Swaps in a minibinder against a bacterial zinc ribbon protein

An isoleucine on one of the target's helices lay at the centre of the site, touched by two helices of the starting 69-residue binder. The target was a bacterial C4-type zinc ribbon domain-containing protein, and the site was largely helical and hydrophobic. Every structure and effect here was predicted by computer, and no binding was measured.

Target sequence: MGTIKDLVDLTTQLANSVQDRKIAAELNAIQSLILKIQSEQATLHETNIELREERLAFKERIQELEAEIERLKAASSIGPSDVPACPNCSTASKPFYMRPVPKDFVSIMDATHECPKCKYNMKVKK

Starting binder: SPFREIARPVLEEALEVVKTQPFSEDIKKELEKSLEGIKEAIDDPDVSGREIFILVRFLIFLIVILQNN

Each candidate carried swaps in the binder and was compared with the template, the best design up to that point.

The first candidate was E30S+L35H. On binder helix 2, E30 had rested against target L33, and L35 against the central isoleucine, target I30. The swaps left the predicted hold on the target far looser than the template's. No reliable bound arrangement emerged, perhaps because polar histidine suited that greasy surface poorly.

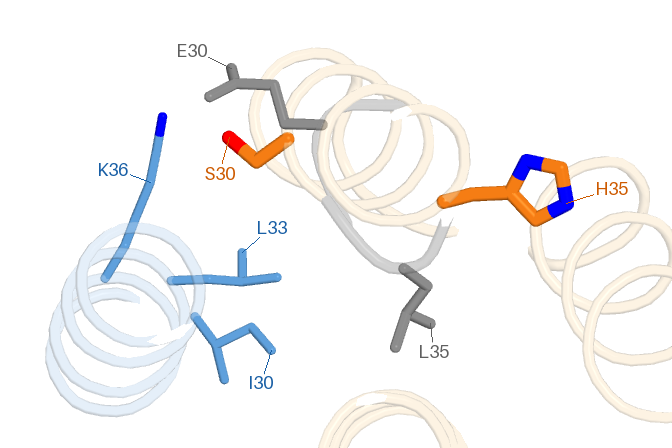
E30S+L35H near target I30, L33 and K36, with old side chains gray, new ones orange and target residues blue. These views use one predicted model apiece and draw its polar contacts as dashes; a bond that most other predictions lack is treated as absent in the text.

E30R+I54R+N69H changed the contact with target L33 again, along with I54 on helix 3, which had covered target L14 and V18, and the terminal N69, which had grazed target I4 and Q41. The set greatly weakened predicted binding. The binder could not be placed with confidence; a charge against the hydrophobic pair was a plausible cause.

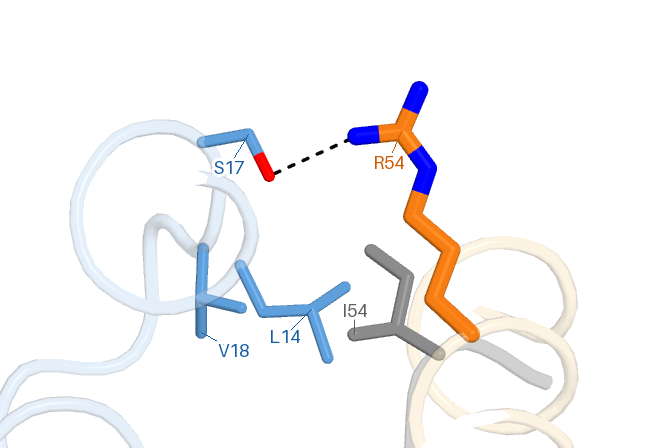
I54R with target L14, S17 and V18.

E30M+F58L+I65V came next. E30 had met target L33, F58 had spanned target L7, T11, L14, L27 and I30, and I65 had touched target G2, T3 and L7. This binder was expected to bind far less avidly than the template. Its position was uncertain, and the two smaller side chains may have left the interface underfilled.

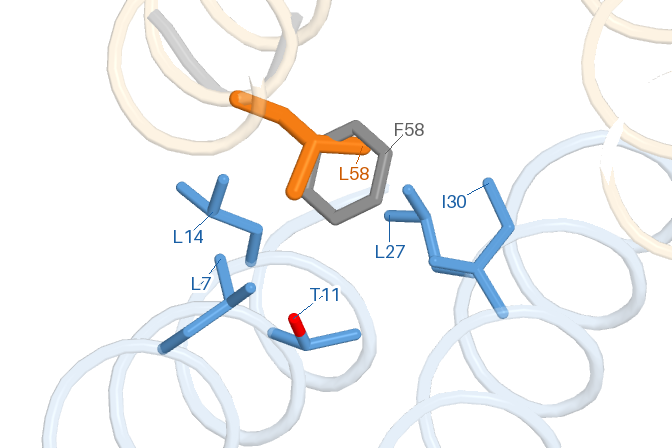
F58L with target L7, T11, L14, L27 and I30.

F58S+N69S replaced the same broadly contacting ring and the lightly engaged last residue. In this binder, the pair sharply reduced computed binding. Again no dependable complex formed, consistent with a need for an aromatic ring at 58, though neither swap there was tested alone.

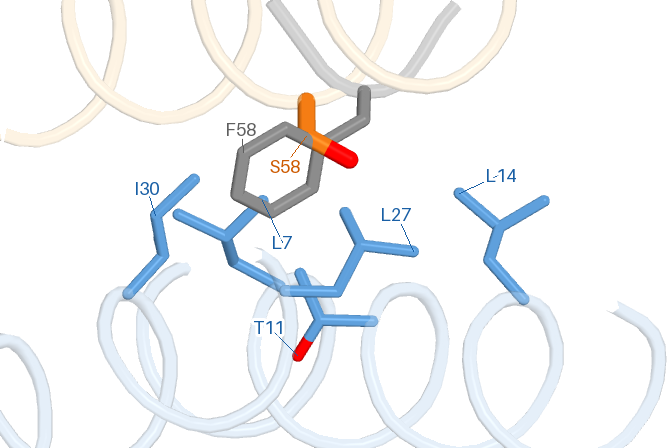
F58S with target L7, T11, L14, L27 and I30.

E51D+F61A altered helix 3. E51 had touched target V18 and hydrogen-bonded to the backbone of target Q19 and D20, while F61 had lain against target G2, D6, L7 and L10. The swaps tightened the modelled hold, and this became the template. D51 kept the hydrogen bonds and added packing against target Q19, whereas A61 only brushed target L7 and L10. Binder S24 gained hydrogen bonds to target E40, although F58 and L62 lost some packing. A shorter acid and a removed ring may together have let the binder settle differently.

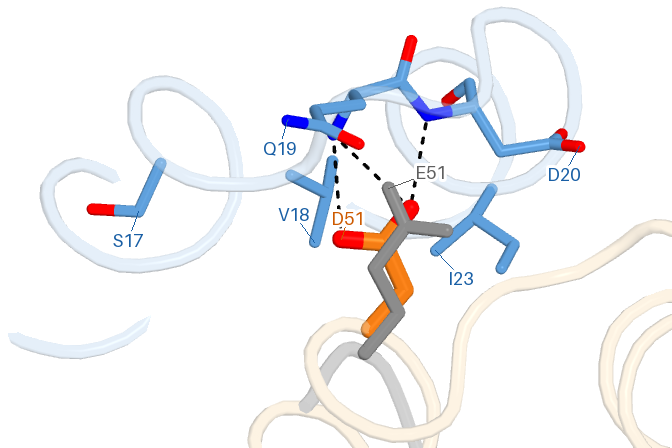
E51D with target S17, V18, Q19, D20 and I23.

In E40Y+L66R, the binder's E40 had made no lasting contact and L66 had just reached target I4. The pair weakened predicted binding. Y40 hydrogen-bonded to target D20 and leaned on target K22, but R66 found no steady partner, and binder S24 and I27 lost contacts with target E40. Those losses may have outweighed the gains.

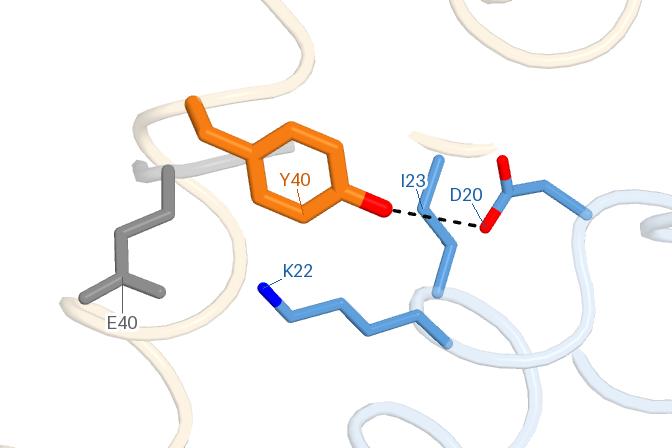
E40Y with target D20, K22 and I23.

L35K+E40K replaced a leucine that now only skimmed target I30 and the same unengaged glutamate. The candidate was expected to bind far less avidly than the template. Neither lysine held a contact, and binder L31 and V47 came away from target I30 and I23. A charge at 35 probably disturbed the hydrophobic packing nearby.

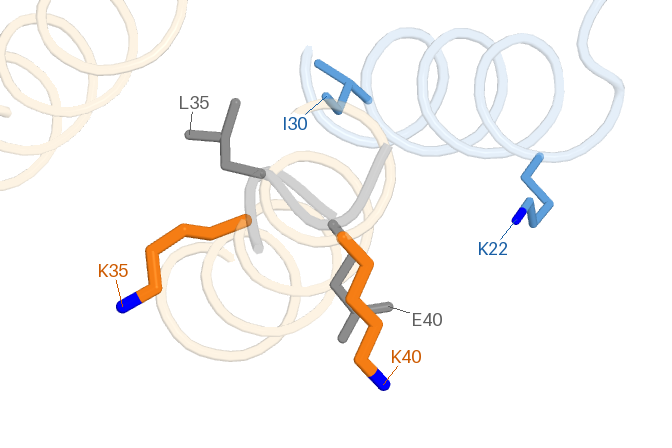
L35K+E40K with target K22 and I30.

In F23W+S24H+S34R, F23 had rested on target I37, S24 had hydrogen-bonded to target E40, and S34 had bonded to target E26 while touching target I30. The swaps did not appreciably alter computed binding, and the template stayed. W23 kept its contact, H24 lost the hydrogen bonds, and R34 formed a salt bridge with target E26 while lying against target A29 and I30. Gain and loss may have cancelled.

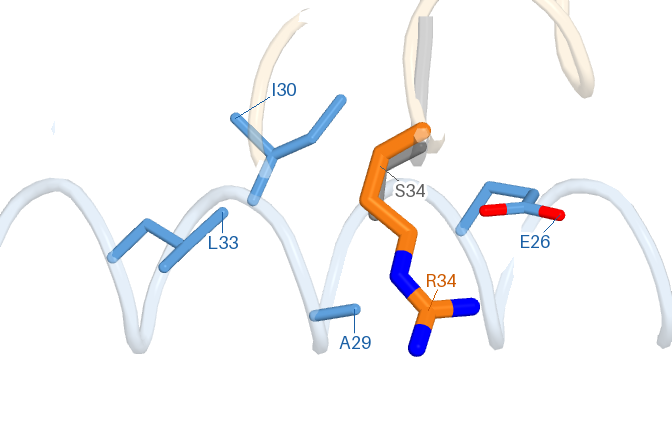
S34R with target E26, A29, I30 and L33.

L62Y+N69Q changed a leucine in faint contact with target L7 and an asparagine hydrogen-bonded to target Q41. The predicted hold remained about as it was. Y62 settled against target L7, and Q69 traded the hydrogen bond for contact with target I4. There was apparently room for a larger side chain at 62.

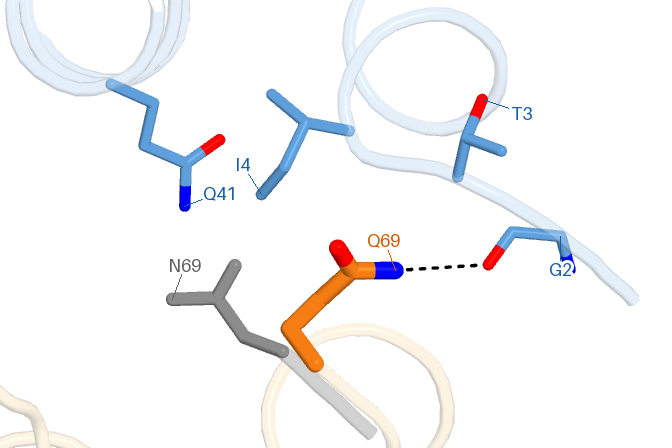
N69Q with target G2, T3, I4 and Q41.

F23M+E30S+L55I changed the residues touching target I37, L33 and I23, respectively. The set left predicted binding essentially unchanged. Each replacement kept its partner, suggesting tolerant positions. Since E30S was accepted here, albeit on a newer template, L35H became the likelier culprit in the first candidate.

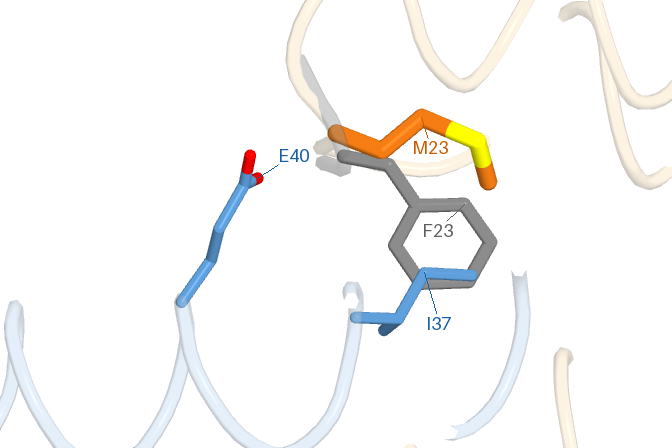
F23M with target I37 and E40.

In P9R+F23L+F58Y, P9 on helix 1 had made no steady contact, F23 had met target I37, and F58 had covered target T11, L27 and I30. This binder was expected to bind more avidly and became the template, retaining E51D+F61A. R9 remained unengaged and L23 stayed on target I37. Y58 extended the packing to target L14 and Q31, and hydrogen-bonded to target Q31 and the backbone of target L27. A ring with a satisfied hydroxyl offered a likely explanation, though its share was not isolated.

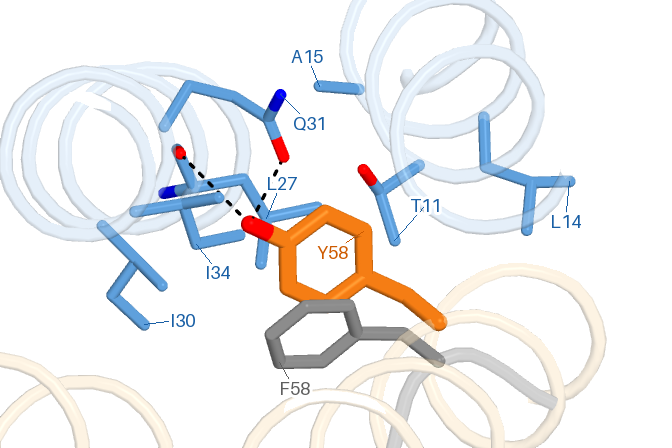
F58Y with target T11, L14, A15, L27, I30, Q31 and I34.

I27T+L62S replaced I27, which had lain along target K36, I37 and E40, and L62, now seated on target I30 and I34. The pair reduced computed binding severely. No trustworthy placement was found, possibly because small polar side chains stripped away too much hydrophobic surface.

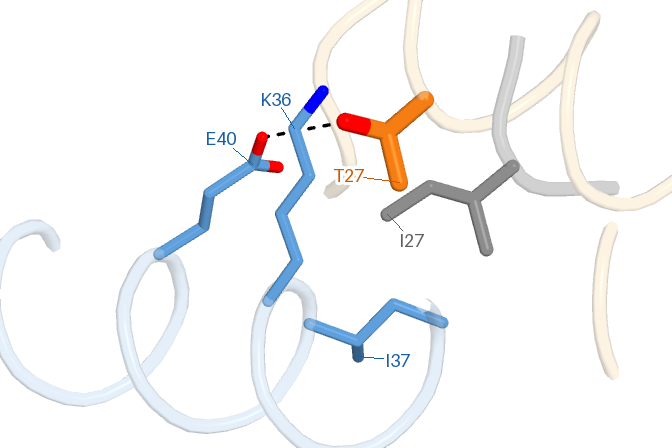
I27T with target K36, I37 and E40.

I65E+L66K sat near the end of helix 3, where I65 had touched target L7 and V8 and L66 had grazed target I37. The swaps left the modelled hold far looser. The complex was unresolved; charges facing these aliphatic residues would probably give up water with little in return.

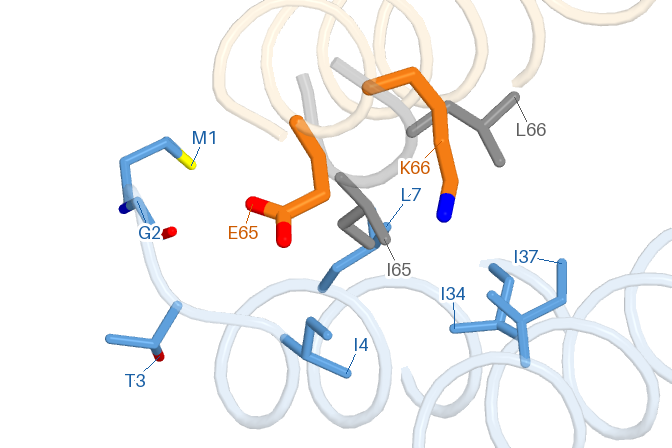
I65E+L66K with target I4, L7, I34 and I37 among the residues drawn.

In D26S+I27T+L55V, D26 had lacked a steady partner, I27 had met target K36, I37 and E40, and L55 had lightly touched target I23 and L27. The set left predicted binding about unchanged. S26 brushed target K36, T27 kept only target I37, and V55 rested on target I23. Tolerance of I27T here pointed to L62S as the more damaging half of the earlier pair.

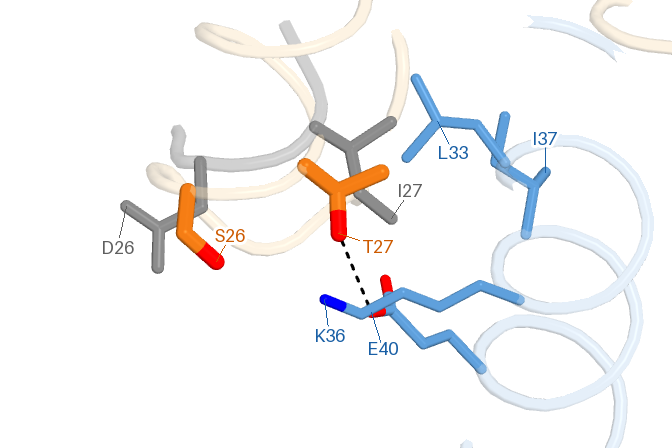
D26S+I27T with target L33, K36, I37 and E40.

G37N+R57L+Y58F changed a glycine just within reach of target E26, an arginine lying on target L14, and the hydrogen-bonding tyrosine. The candidate was expected to bind about as avidly as the template. N37 bonded to target E26, L57 stayed on target L14, and F58 kept most of the packing but lost the hydrogen bonds. Either the hydroxyl mattered little or the other swaps compensated.

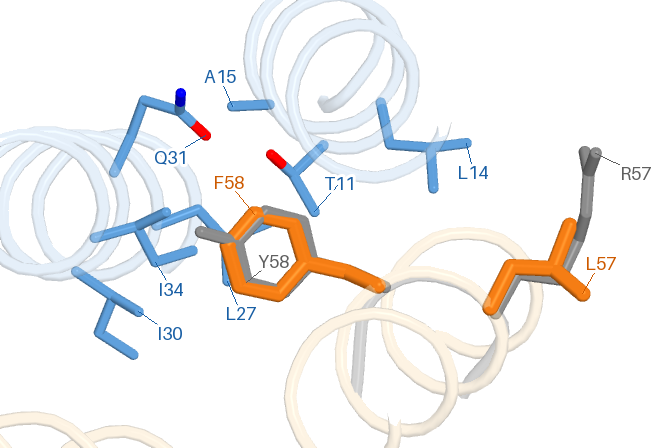
R57L+Y58F with target T11, L14, L27, I30 and Q31 among the residues drawn.

In I38L+L55V+L66V, I38 had pressed on target E26, L55 had skimmed target I23 and L27, and L66 had grazed target I37. These swaps did not noticeably alter computed binding. L38 reached target I23 and L27 as well, V55 met target I23, and V66 remained marginal. Binder S34 lost its hydrogen bond to target E26, perhaps offsetting the added packing.

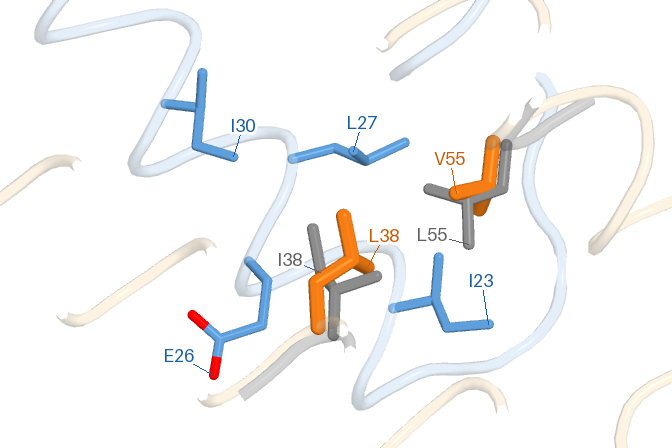
I38L+L55V with target I23, E26, L27 and I30.

E12D+I38L paired the same change beside target E26 with one at a helix 1 position lacking steady contact. The predicted hold stayed much as it was. D12 made no lasting contact and L38 again spread onto target I23 and L27, but binder S34, L35 and A41 each lost packing. The leucine seemed mainly to redistribute contact.

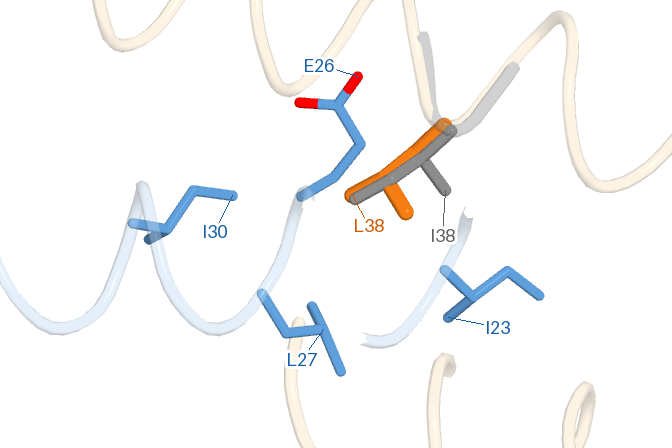
I38L with target I23, E26, L27 and I30.

L35W+R57Y+L62H replaced residues lying against target I30, L14, and both I30 and I34, respectively. The set greatly weakened predicted binding. No convincing complex remained to explain why, though tryptophan may have crowded position 35 and histidine may have been too polar at 62.

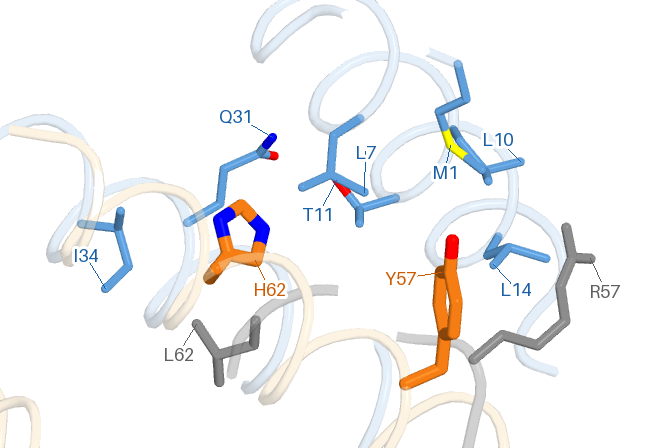
R57Y+L62H with target L7, L14, Q31 and I34 among the residues drawn.

The best design overall was the template carrying P9R+F23L+E51D+F58Y+F61A. Its interface was confidently modelled, and it was predicted to bind far better than the starting binder.

Final binder: SPFREIARRVLEEALEVVKTQPLSEDIKKELEKSLEGIKEAIDDPDVSGRDIFILVRYLIALIVILQNN

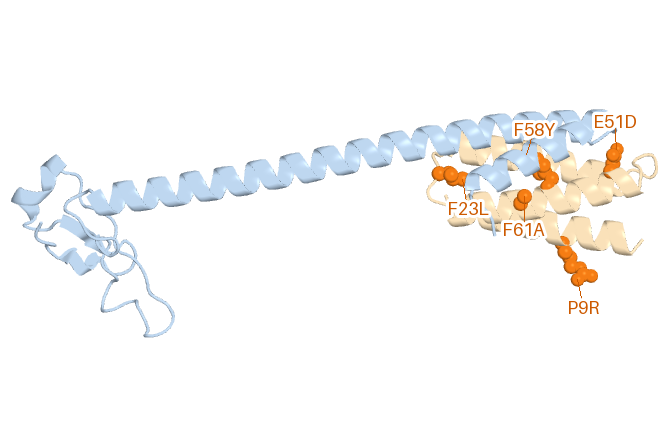
The final complex, with the target pale blue, the binder pale orange and side chains that differ from the start as orange spheres.

The predictions favored an aromatic ring at binder position 58, tyrosine or phenylalanine, over target T11, L14, L27 and I30. Around it they favored hydrophobic side chains: leucine at 35 on target I30, isoleucine at 54 on target L14 and V18, a large and mostly nonpolar residue at 62, and isoleucine at 65 on target L7 and V8. At the edge, aspartate at 51 bonded to the backbone of target Q19 and D20, accompanied by alanine at 61, and serine or arginine at 34 could pair with target E26. Positions 23, 27, 30, 38 and 55 accepted some variation. The changes to avoid, all inferred from combined swaps, were charges at 35, 54 or 65, histidine or tryptophan at 35, serine or histidine at 62, and loss of the ring at 58.